The starting design is an antibody Fv modelled against a redoxin from Rothia, possibly a single domain of that protein.

Target sequence: MPPATPEPPVIELLTRPGCHLCDAARHTVAQVCAEFGVPYTELNIELYPQLLQRHATEIPVLRIDGQAKDFWRINPKRMRKLIAARMP

Starting design: VH: QVQLLESGGKLVKPGGSLRLSCAASGFTFSSYPMIWIRQAPGKGLEWISYIDKEGDVKIYADSLMGRFTISRDNAKNSLYLQMNSLRTEDTAVYYCARDGESEPGSFDDIDGLDHWGQGTLVTVSS VL: DIVMTQSPLSLPVTPGEPASISCRSSQSVLWLDINNYLEWYLQKPGQSPQLLIYLGSNRFSGVPDRFSGSGSGTDFTLKISRVEAEDAGVYYCMQDLKLPGTFGGGTKVEIK

The predicted pose of the binder on its target:
Amino acid sequence: MPPATPEPPVIELLTRPGCHLCDAARHTVAQVCAEFGVPYTELNIELYPQLLQRHATEIPVLRIDGQAKDFWRINPKRMRKLIAARMP
Amino acid sequence: QVQLLESGGKLVKPGGSLRLSCAASGFTFSSYPMIWIRQAPGKGLEWISYIDKEGDVKIYADSLMGRFTISRDNAKNSLYLQMNSLRTEDTAVYYCARDGESEPGSFDDIDGLDHWGQGTLVTVSS
Amino acid sequence: DIVMTQSPLSLPVTPGEPASISCRSSQSVLWLDINNYLEWYLQKPGQSPQLLIYLGSNRFSGVPDRFSGSGSGTDFTLKISRVEAEDAGVYYCMQDLKLPGTFGGGTKVEIK
């Protein structure tokens, strides 16, 4: 019987070109995700009209399982807690 | 004035169960994450469990091996720790503490366990 | 887990003299060259712990200015410029950058 496969969190970082805060957010998201061995996806909101409409003034946005959880300056402590609770 | 008061600590035999409570007053309880910390007699402090302000995120120290469950009731301003399969190593004073976690969109501008209860003693002995 | 190591384990001090307590972490607690997620707590005899210093060097509200925290990365120091009798107790450092949060083993400050 194969072991149960955990459902890892779906982690997305919403960004846009010319965003001054996005480099720091990207570094935080990349490092925290590496600690847990989970992937993340960076989404350029200019390619997604509904995301652009919703988030244009909040970039960058950390989304986990489709929900915005943090924005502008991503807090690594809060992100770790959010991911840890979703790990097996 | 912020107040946290633990209760429910008592003598329990190994393998038993016990529920601790922490009553909060003097602040908006539903706006703060909460943490349980324990201290074995004559020993140092051990972080054991965290719960976020909504009660959606719950985190446990690996040393608990899944035996404890943290919960909160924001309508009653109360934090709980359900302890099962108790072992002699669980003998400790148990503290609840308020976490000064920052809001989304900000860095940690206030951090740390800024208010602690008085503690409640759990003794696990045959 | 990040291991927090304190020294000394016991520190007898004459009132009015300075005290210095060291804390070292097994991994850096400095995030992106911005914040050190390092706290100091005092547990007075018979009391619960109380927060003294957060983010490495910031005094919590109501903490006297004779307490100061310094250091960065893996090496941190708590100093008391002139120890008073009420400062007796056990001092703990704690890192809160990575899960689980971890405490040092404590430094007992005794007033002679």

Binder residues carry H: for the heavy chain or L: for the light chain, target residues have no prefix, and numbering is sequential along each chain. All structures and outcomes come from computation, not from experiment.

CDR-H3 runs along the target's strand and loop from Asp70 to Asn75 and reaches the helix bearing Lys77, Arg78, Arg80 and Lys81. CDR-H2 and CDR-L3 meet the same helix, while CDR-L1 extends to another around Thr28. Each variant is built on and compared with the working design, the best one so far.

## H:P104D

What happens when H:Pro104, which rests against Phe71, becomes aspartate? Predicted affinity is lower, and the starting design stays. The variant cannot be placed reliably, so its contacts are unknown, but a charged group may be a poor partner for the aromatic ring.

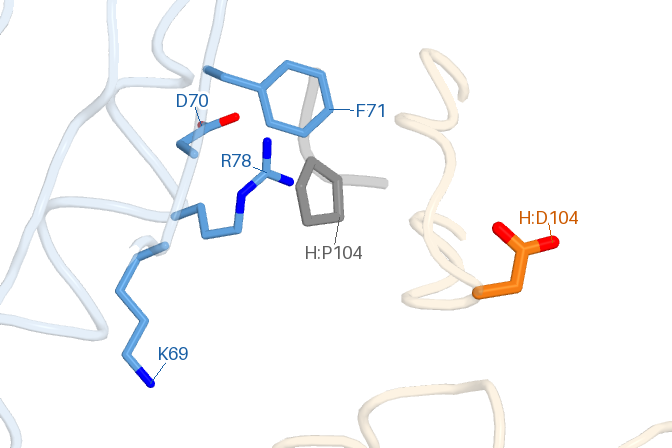
H:P104D beside Lys69, Asp70, Phe71 and Arg78, with the old side chain gray, the new one orange and target residues blue. Dashes in these pictures mark polar contacts in a single prediction; the discussion ignores those that don't recur across predictions.

## H:S102D

How does aspartate fare in place of H:Ser102, which hydrogen-bonds to Asn75 and Arg78? The variant outperforms in silico and becomes the working design. H:Asp102 lies against Arg78 and forms a salt bridge with it, which probably outweighs the loss of the bridge between H:Glu101 and Lys81.

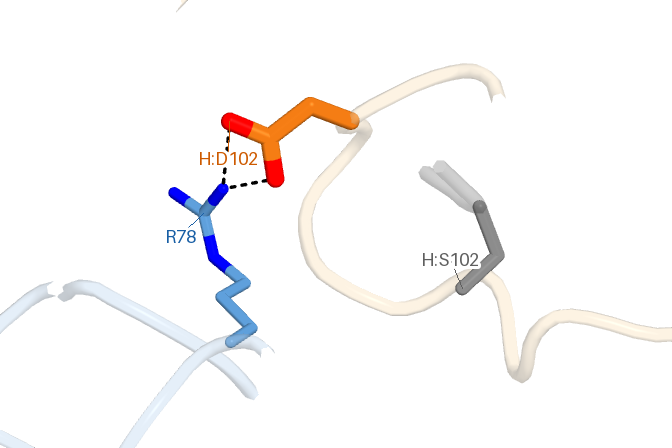
H:S102D beside Arg78.

## H:G105Y

What if H:Gly105, whose backbone hydrogen-bonds to Asp70, becomes tyrosine? This is predicted to be severely damaging and is dropped. No dependable pose emerges. The loop may lack room for a ring here, or may need glycine's backbone flexibility.

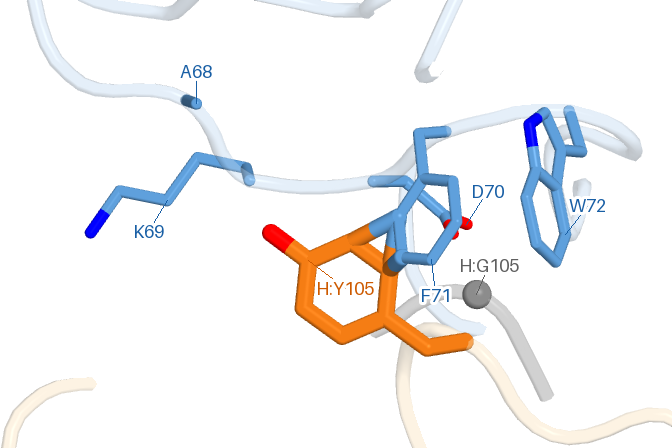
H:G105Y beside the target stretch from Ala68 to Trp72.

## L:L32N

What does asparagine do in place of L:Leu32, the CDR-L1 residue touching His27? Predicted affinity is about the same, so leucine stays. L:Asn32 hydrogen-bonds to Thr28, and L:Lys98 gains packing against Glu35. The polar contact seems an even trade for the nonpolar one.

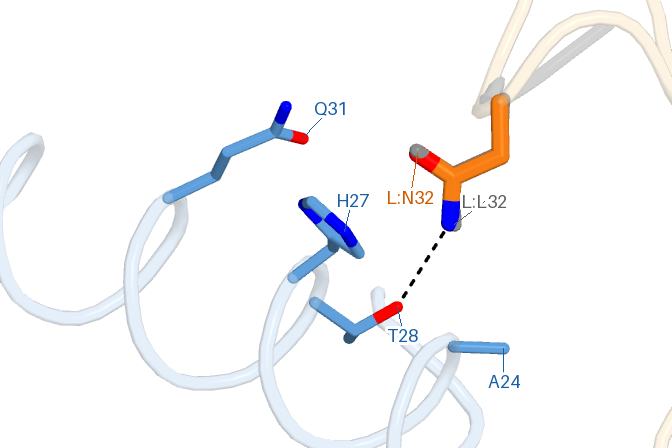
L:L32N with Ala24, His27, Thr28 and Gln31.

## H:D109F

What comes of phenylalanine at H:Asp109, a CDR-H3 residue with no consistent target contact? It is predicted to be tolerated, without a gain, and is not kept. The ring finds no lasting partner either, which likely explains the result.

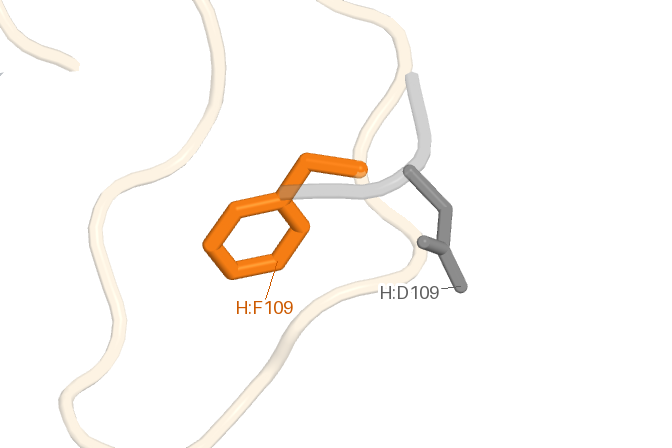
H:D109F, with no target residue near enough to be drawn.

## L:L97V

How does valine compare with L:Leu97, which lies against Arg80 and hydrogen-bonds to it through the CDR-L3 backbone? The mutation is predicted to weaken binding and is dropped. The backbone bond survives, but both L:Val97 and L:Lys98 lack the earlier packing on Arg80. Valine may be too short to cover the arginine, and a new contact between L:Leu32 and Thr28 apparently does not compensate.

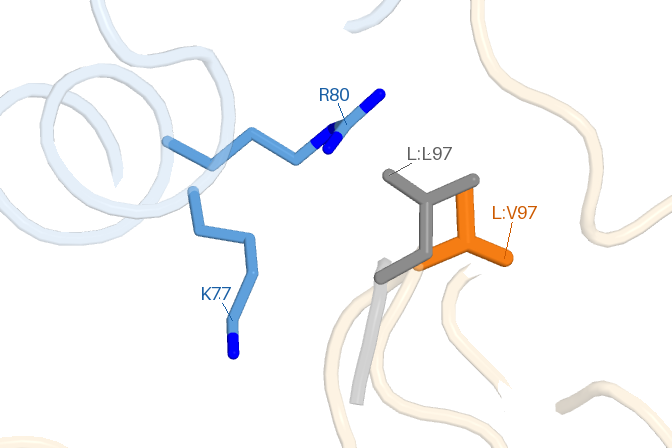
L:L97V with Lys77 and Arg80.

## H:D99L

What if leucine replaces H:Asp99, which forms a salt bridge from CDR-H3 to Lys81? The mutation is expected to hurt, so aspartate stays. Leucine only grazes Lys81, and H:Val57 loses its contact with that lysine too. The missing charge pair is the likely cause.

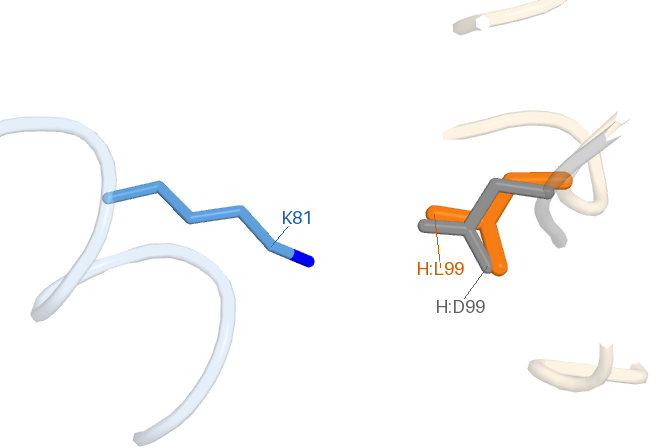
H:D99L beside Lys81.

## L:L97I

What about isoleucine for L:Leu97, with its packing and backbone bond to Arg80? The variant underperforms in silico and is set aside. Like valine, isoleucine keeps the bond and loses the packing. Since it matches leucine in size, shape is the better explanation: both replacements branch next to the backbone, whereas leucine branches farther out.

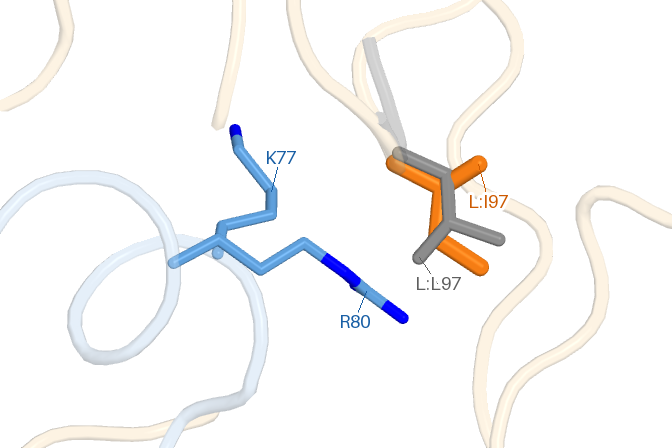
L:L97I with Lys77 and Arg80.

## H:Y50E

What happens when H:Tyr50, a CDR-H2 residue lying against Lys81, becomes glutamate? Predicted affinity is lower, and tyrosine is retained. H:Glu50 still touches Lys81 and even adds a salt bridge. The aromatic ring may offer this lysine more than another acid does, with H:Asp99 already pairing its charge.

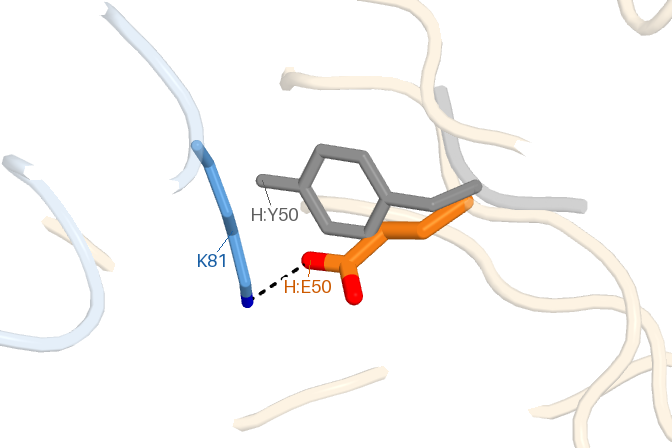
H:Y50E beside Lys81.

## H:K58R + H:G105V + H:F107E

What if arginine, valine and glutamate respectively replace H:Lys58, which brushes Ala85, H:Gly105, backbone-bonded to Asp70, and H:Phe107, which covers Arg73, Asn75 and Pro76? The variant underperforms badly in silico, and none of its mutations is kept. It has no trustworthy pose. Losing the glycine is a plausible cause given H:G105Y, but the three effects cannot be separated.

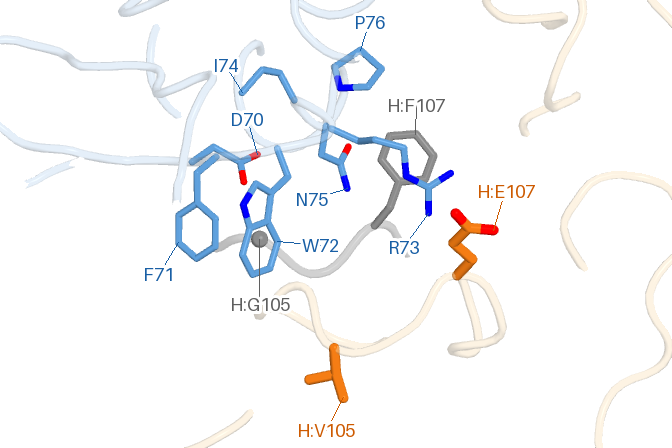
H:G105V + H:F107E beside the target stretch from Asp70 to Pro76.

## H:P104M

How does methionine fare at H:Pro104, which now touches Lys69, Phe71 and Arg78? Predicted binding is essentially unchanged, and proline stays. Methionine lies along Ala68, Lys69, Asp70 and Phe71. Taken with the aspartate variant, this suggests that nonpolar packing matters more here than proline's rigidity.

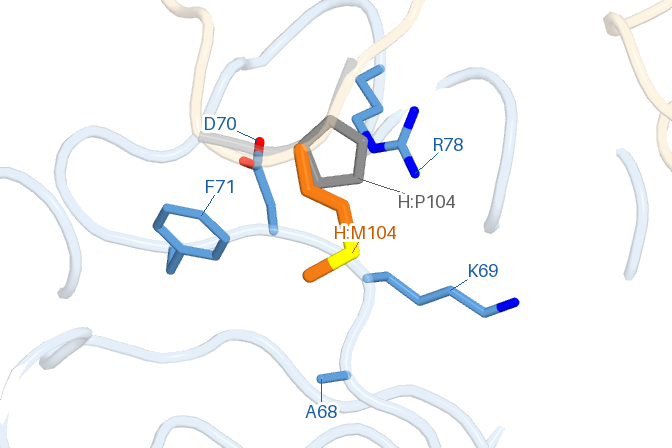
H:P104M with Ala68, Lys69, Asp70, Phe71 and Arg78.

## H:D108N

What follows when H:Asp108, in glancing contact with Asn75, becomes asparagine? The variant performs on a par with the working design in silico and is not adopted. H:Asn108 has no persistent target contact, so the charge here seems to contribute little.

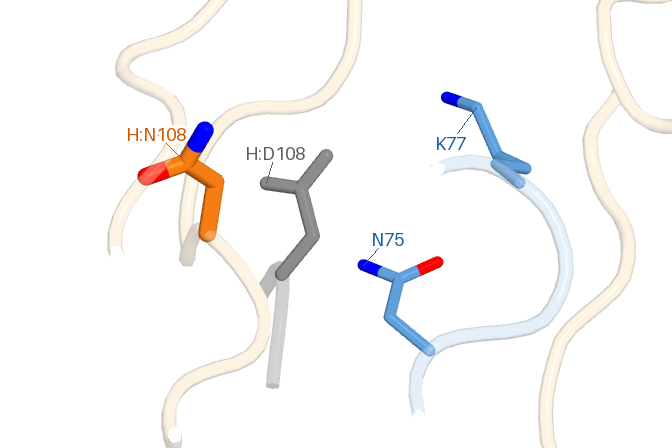
H:D108N with Asn75 and Lys77.

## H:I59V

What does shortening H:Ile59, a CDR-H2 contact of Lys81, to valine do? It is predicted to strengthen binding and joins H:S102D in the working design. H:Val59 touches Ala84 as well as Lys81, and H:Val57 now reaches Leu82. The smaller side chain may let CDR-H2 settle closer to the helix.

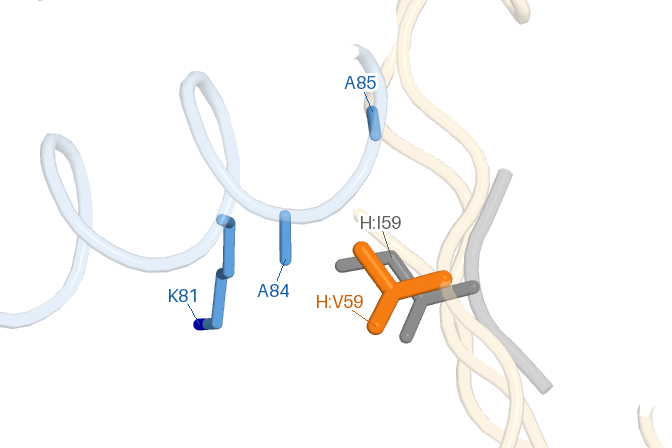
H:I59V with Lys81, Ala84 and Ala85.

## H:D109F with H:Val59 present

How does phenylalanine fare in this new background, where H:Asp109 still lacks a stable target contact? Predicted affinity again holds about level, and aspartate stays. The ring remains unengaged, so it presumably adds nothing to the interface.

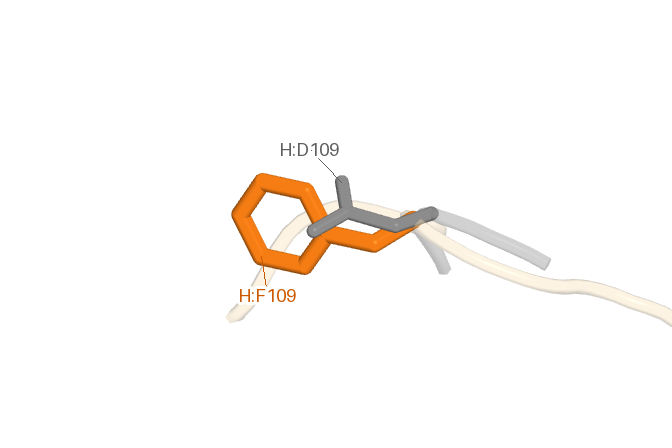
H:D109F, with no target residue within drawing range.

## H:D99E + H:G100L + L:D96N

What if glutamate replaces H:Asp99, bridged to Lys81, leucine replaces H:Gly100, which has no regular target contact, and asparagine replaces L:Asp96, which touches and bridges Lys77? The combination is predicted to be advantageous, and all three mutations enter the working design.

H:Glu99 bridges both Lys77 and Lys81, L:Asn96 keeps only the packing on Lys77, and H:Leu100 finds no steady partner. H:Glu101 regains its bridge to Lys81. H:Asp102 gains a hydrogen bond to Asn75 and a backbone bond to Arg78, while that arginine loses its packing with H:Asp102 and its backbone bond with H:Glu103. Glutamate's longer reach may contribute, but no mutation can be credited alone.

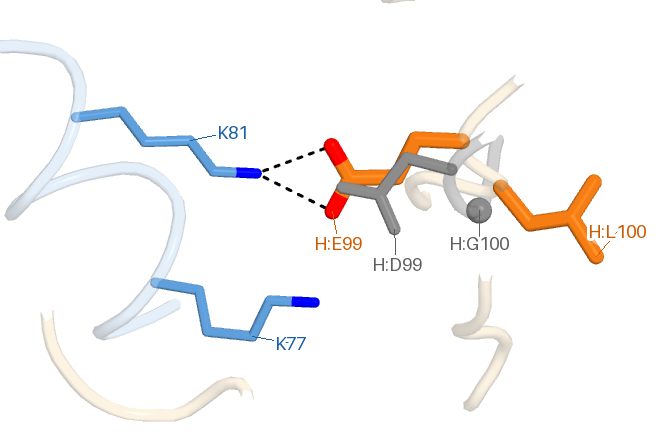
H:D99E + H:G100L with Lys77 and Lys81.

## H:V59I + H:D102S + L:L32N

What happens when H:Val59, against Lys81 and Ala84, and H:Asp102, bonded to Asn75 and Arg78, revert to isoleucine and serine, while L:Leu32, against His27 and Thr28, becomes asparagine? Together they are predicted to weaken binding, so the working design stands.

H:Ser102 keeps the hydrogen bonds but lacks the salt bridge to Arg78, and CDR-H2 loses Ala84 and Leu82. L:Asn32 hydrogen-bonds to His27 and Thr28. Because L:L32N alone makes little difference in an earlier background, the two reversions are the likelier cause.

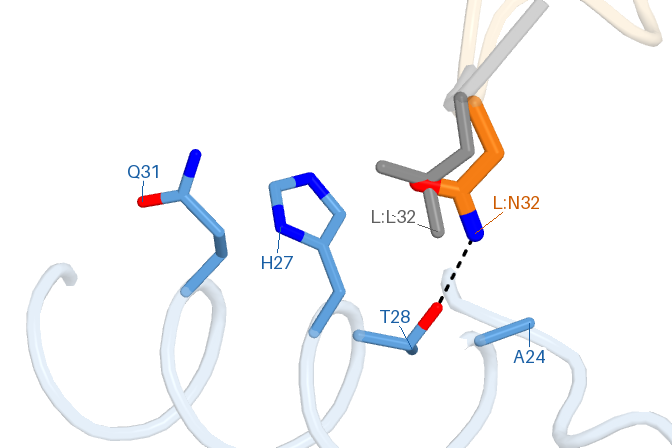
L:L32N with Ala24, His27, Thr28 and Gln31.

## H:Y50I

How does isoleucine compare with H:Tyr50 against Lys81? Predicted affinity is much lower, and tyrosine stays. Isoleucine still touches Lys81, so the contacts do not explain the size of the drop. With glutamate also unfavorable, the position may need a broad aromatic face, either for the lysine or to support neighboring binder residues.

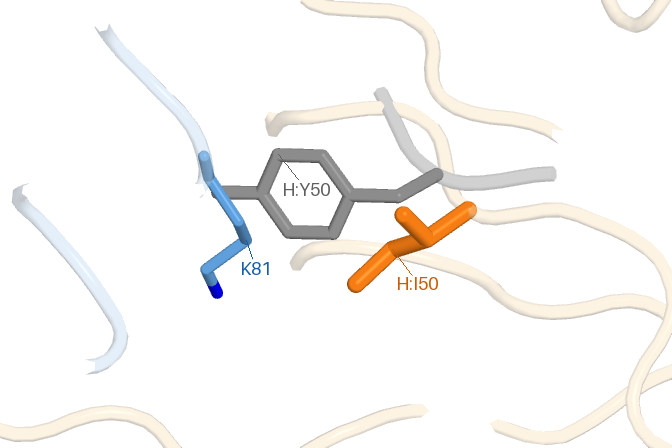
H:Y50I beside Lys81.

## H:E101D

What if H:Glu101, salt-bridged to Lys81, is shortened to aspartate? This is expected to hurt and is not kept. H:Asp101 pairs with Arg78 instead, and H:Pro104 loses its contact with that arginine. The shorter acid probably cannot reach Lys81 and turns to a residue already paired with H:Asp102.

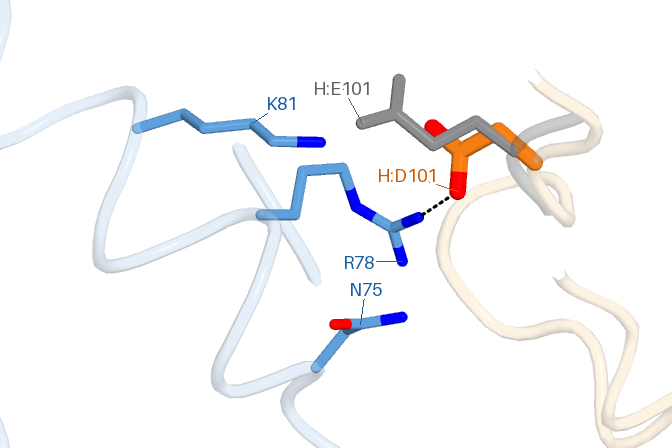
H:E101D with Asn75, Arg78 and Lys81.

## The resulting design

The best design carries H:I59V + H:D99E + H:G100L + H:S102D + L:D96N. It far outperforms the starting design in silico, and its interface is predicted with moderate confidence.

Final design: VH: QVQLLESGGKLVKPGGSLRLSCAASGFTFSSYPMIWIRQAPGKGLEWISYIDKEGDVKVYADSLMGRFTISRDNAKNSLYLQMNSLRTEDTAVYYCARELEDEPGSFDDIDGLDHWGQGTLVTVSS VL: DIVMTQSPLSLPVTPGEPASISCRSSQSVLWLDINNYLEWYLQKPGQSPQLLIYLGSNRFSGVPDRFSGSGSGTDFTLKISRVEAEDAGVYYCMQNLKLPGTFGGGTKVEIK

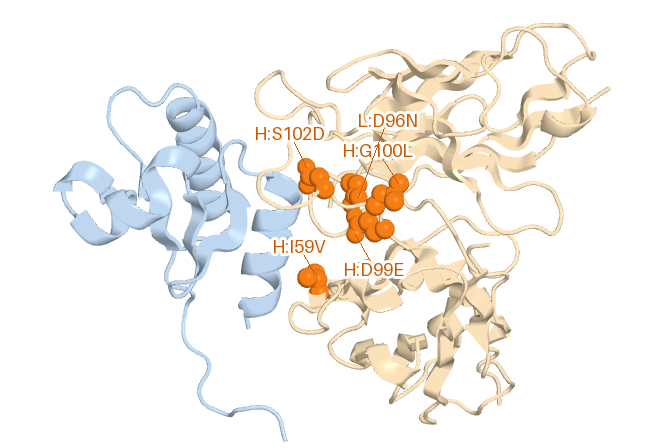
The whole final complex, with the target pale blue, the binder pale orange and side chains that differ from the start as orange spheres.

## What does this target want from a binder?

The predictions favor well-placed acids facing the basic helix: aspartate at H:102 for Arg78, glutamate at H:101 for Lys81, and an acid at H:99, where glutamate reaches both Lys77 and Lys81. Reach appears to matter as much as charge.

Around those charges, they favor packing of a particular shape: tyrosine at H:50 against Lys81, valine at H:59 against Lys81 and Ala84, and leucine at L:97 against Arg80. Along the target's strand, they favor glycine at H:105 and a nonpolar proline or methionine at H:104. L:Trp31, H:Phe107 and H:Asp111 also line the modelled interface, but no variant isolates their contributions.

The mutations tried at L:32, H:108 and H:109 are predicted to be tolerated singly, although H:Asp109 does bridge Arg73 in the final model. The predictions argue against bulk at H:105, aspartate at H:101 or H:104, leucine at H:99, valine or isoleucine at L:97, and giving up the ring of H:Tyr50, even for an extra salt bridge.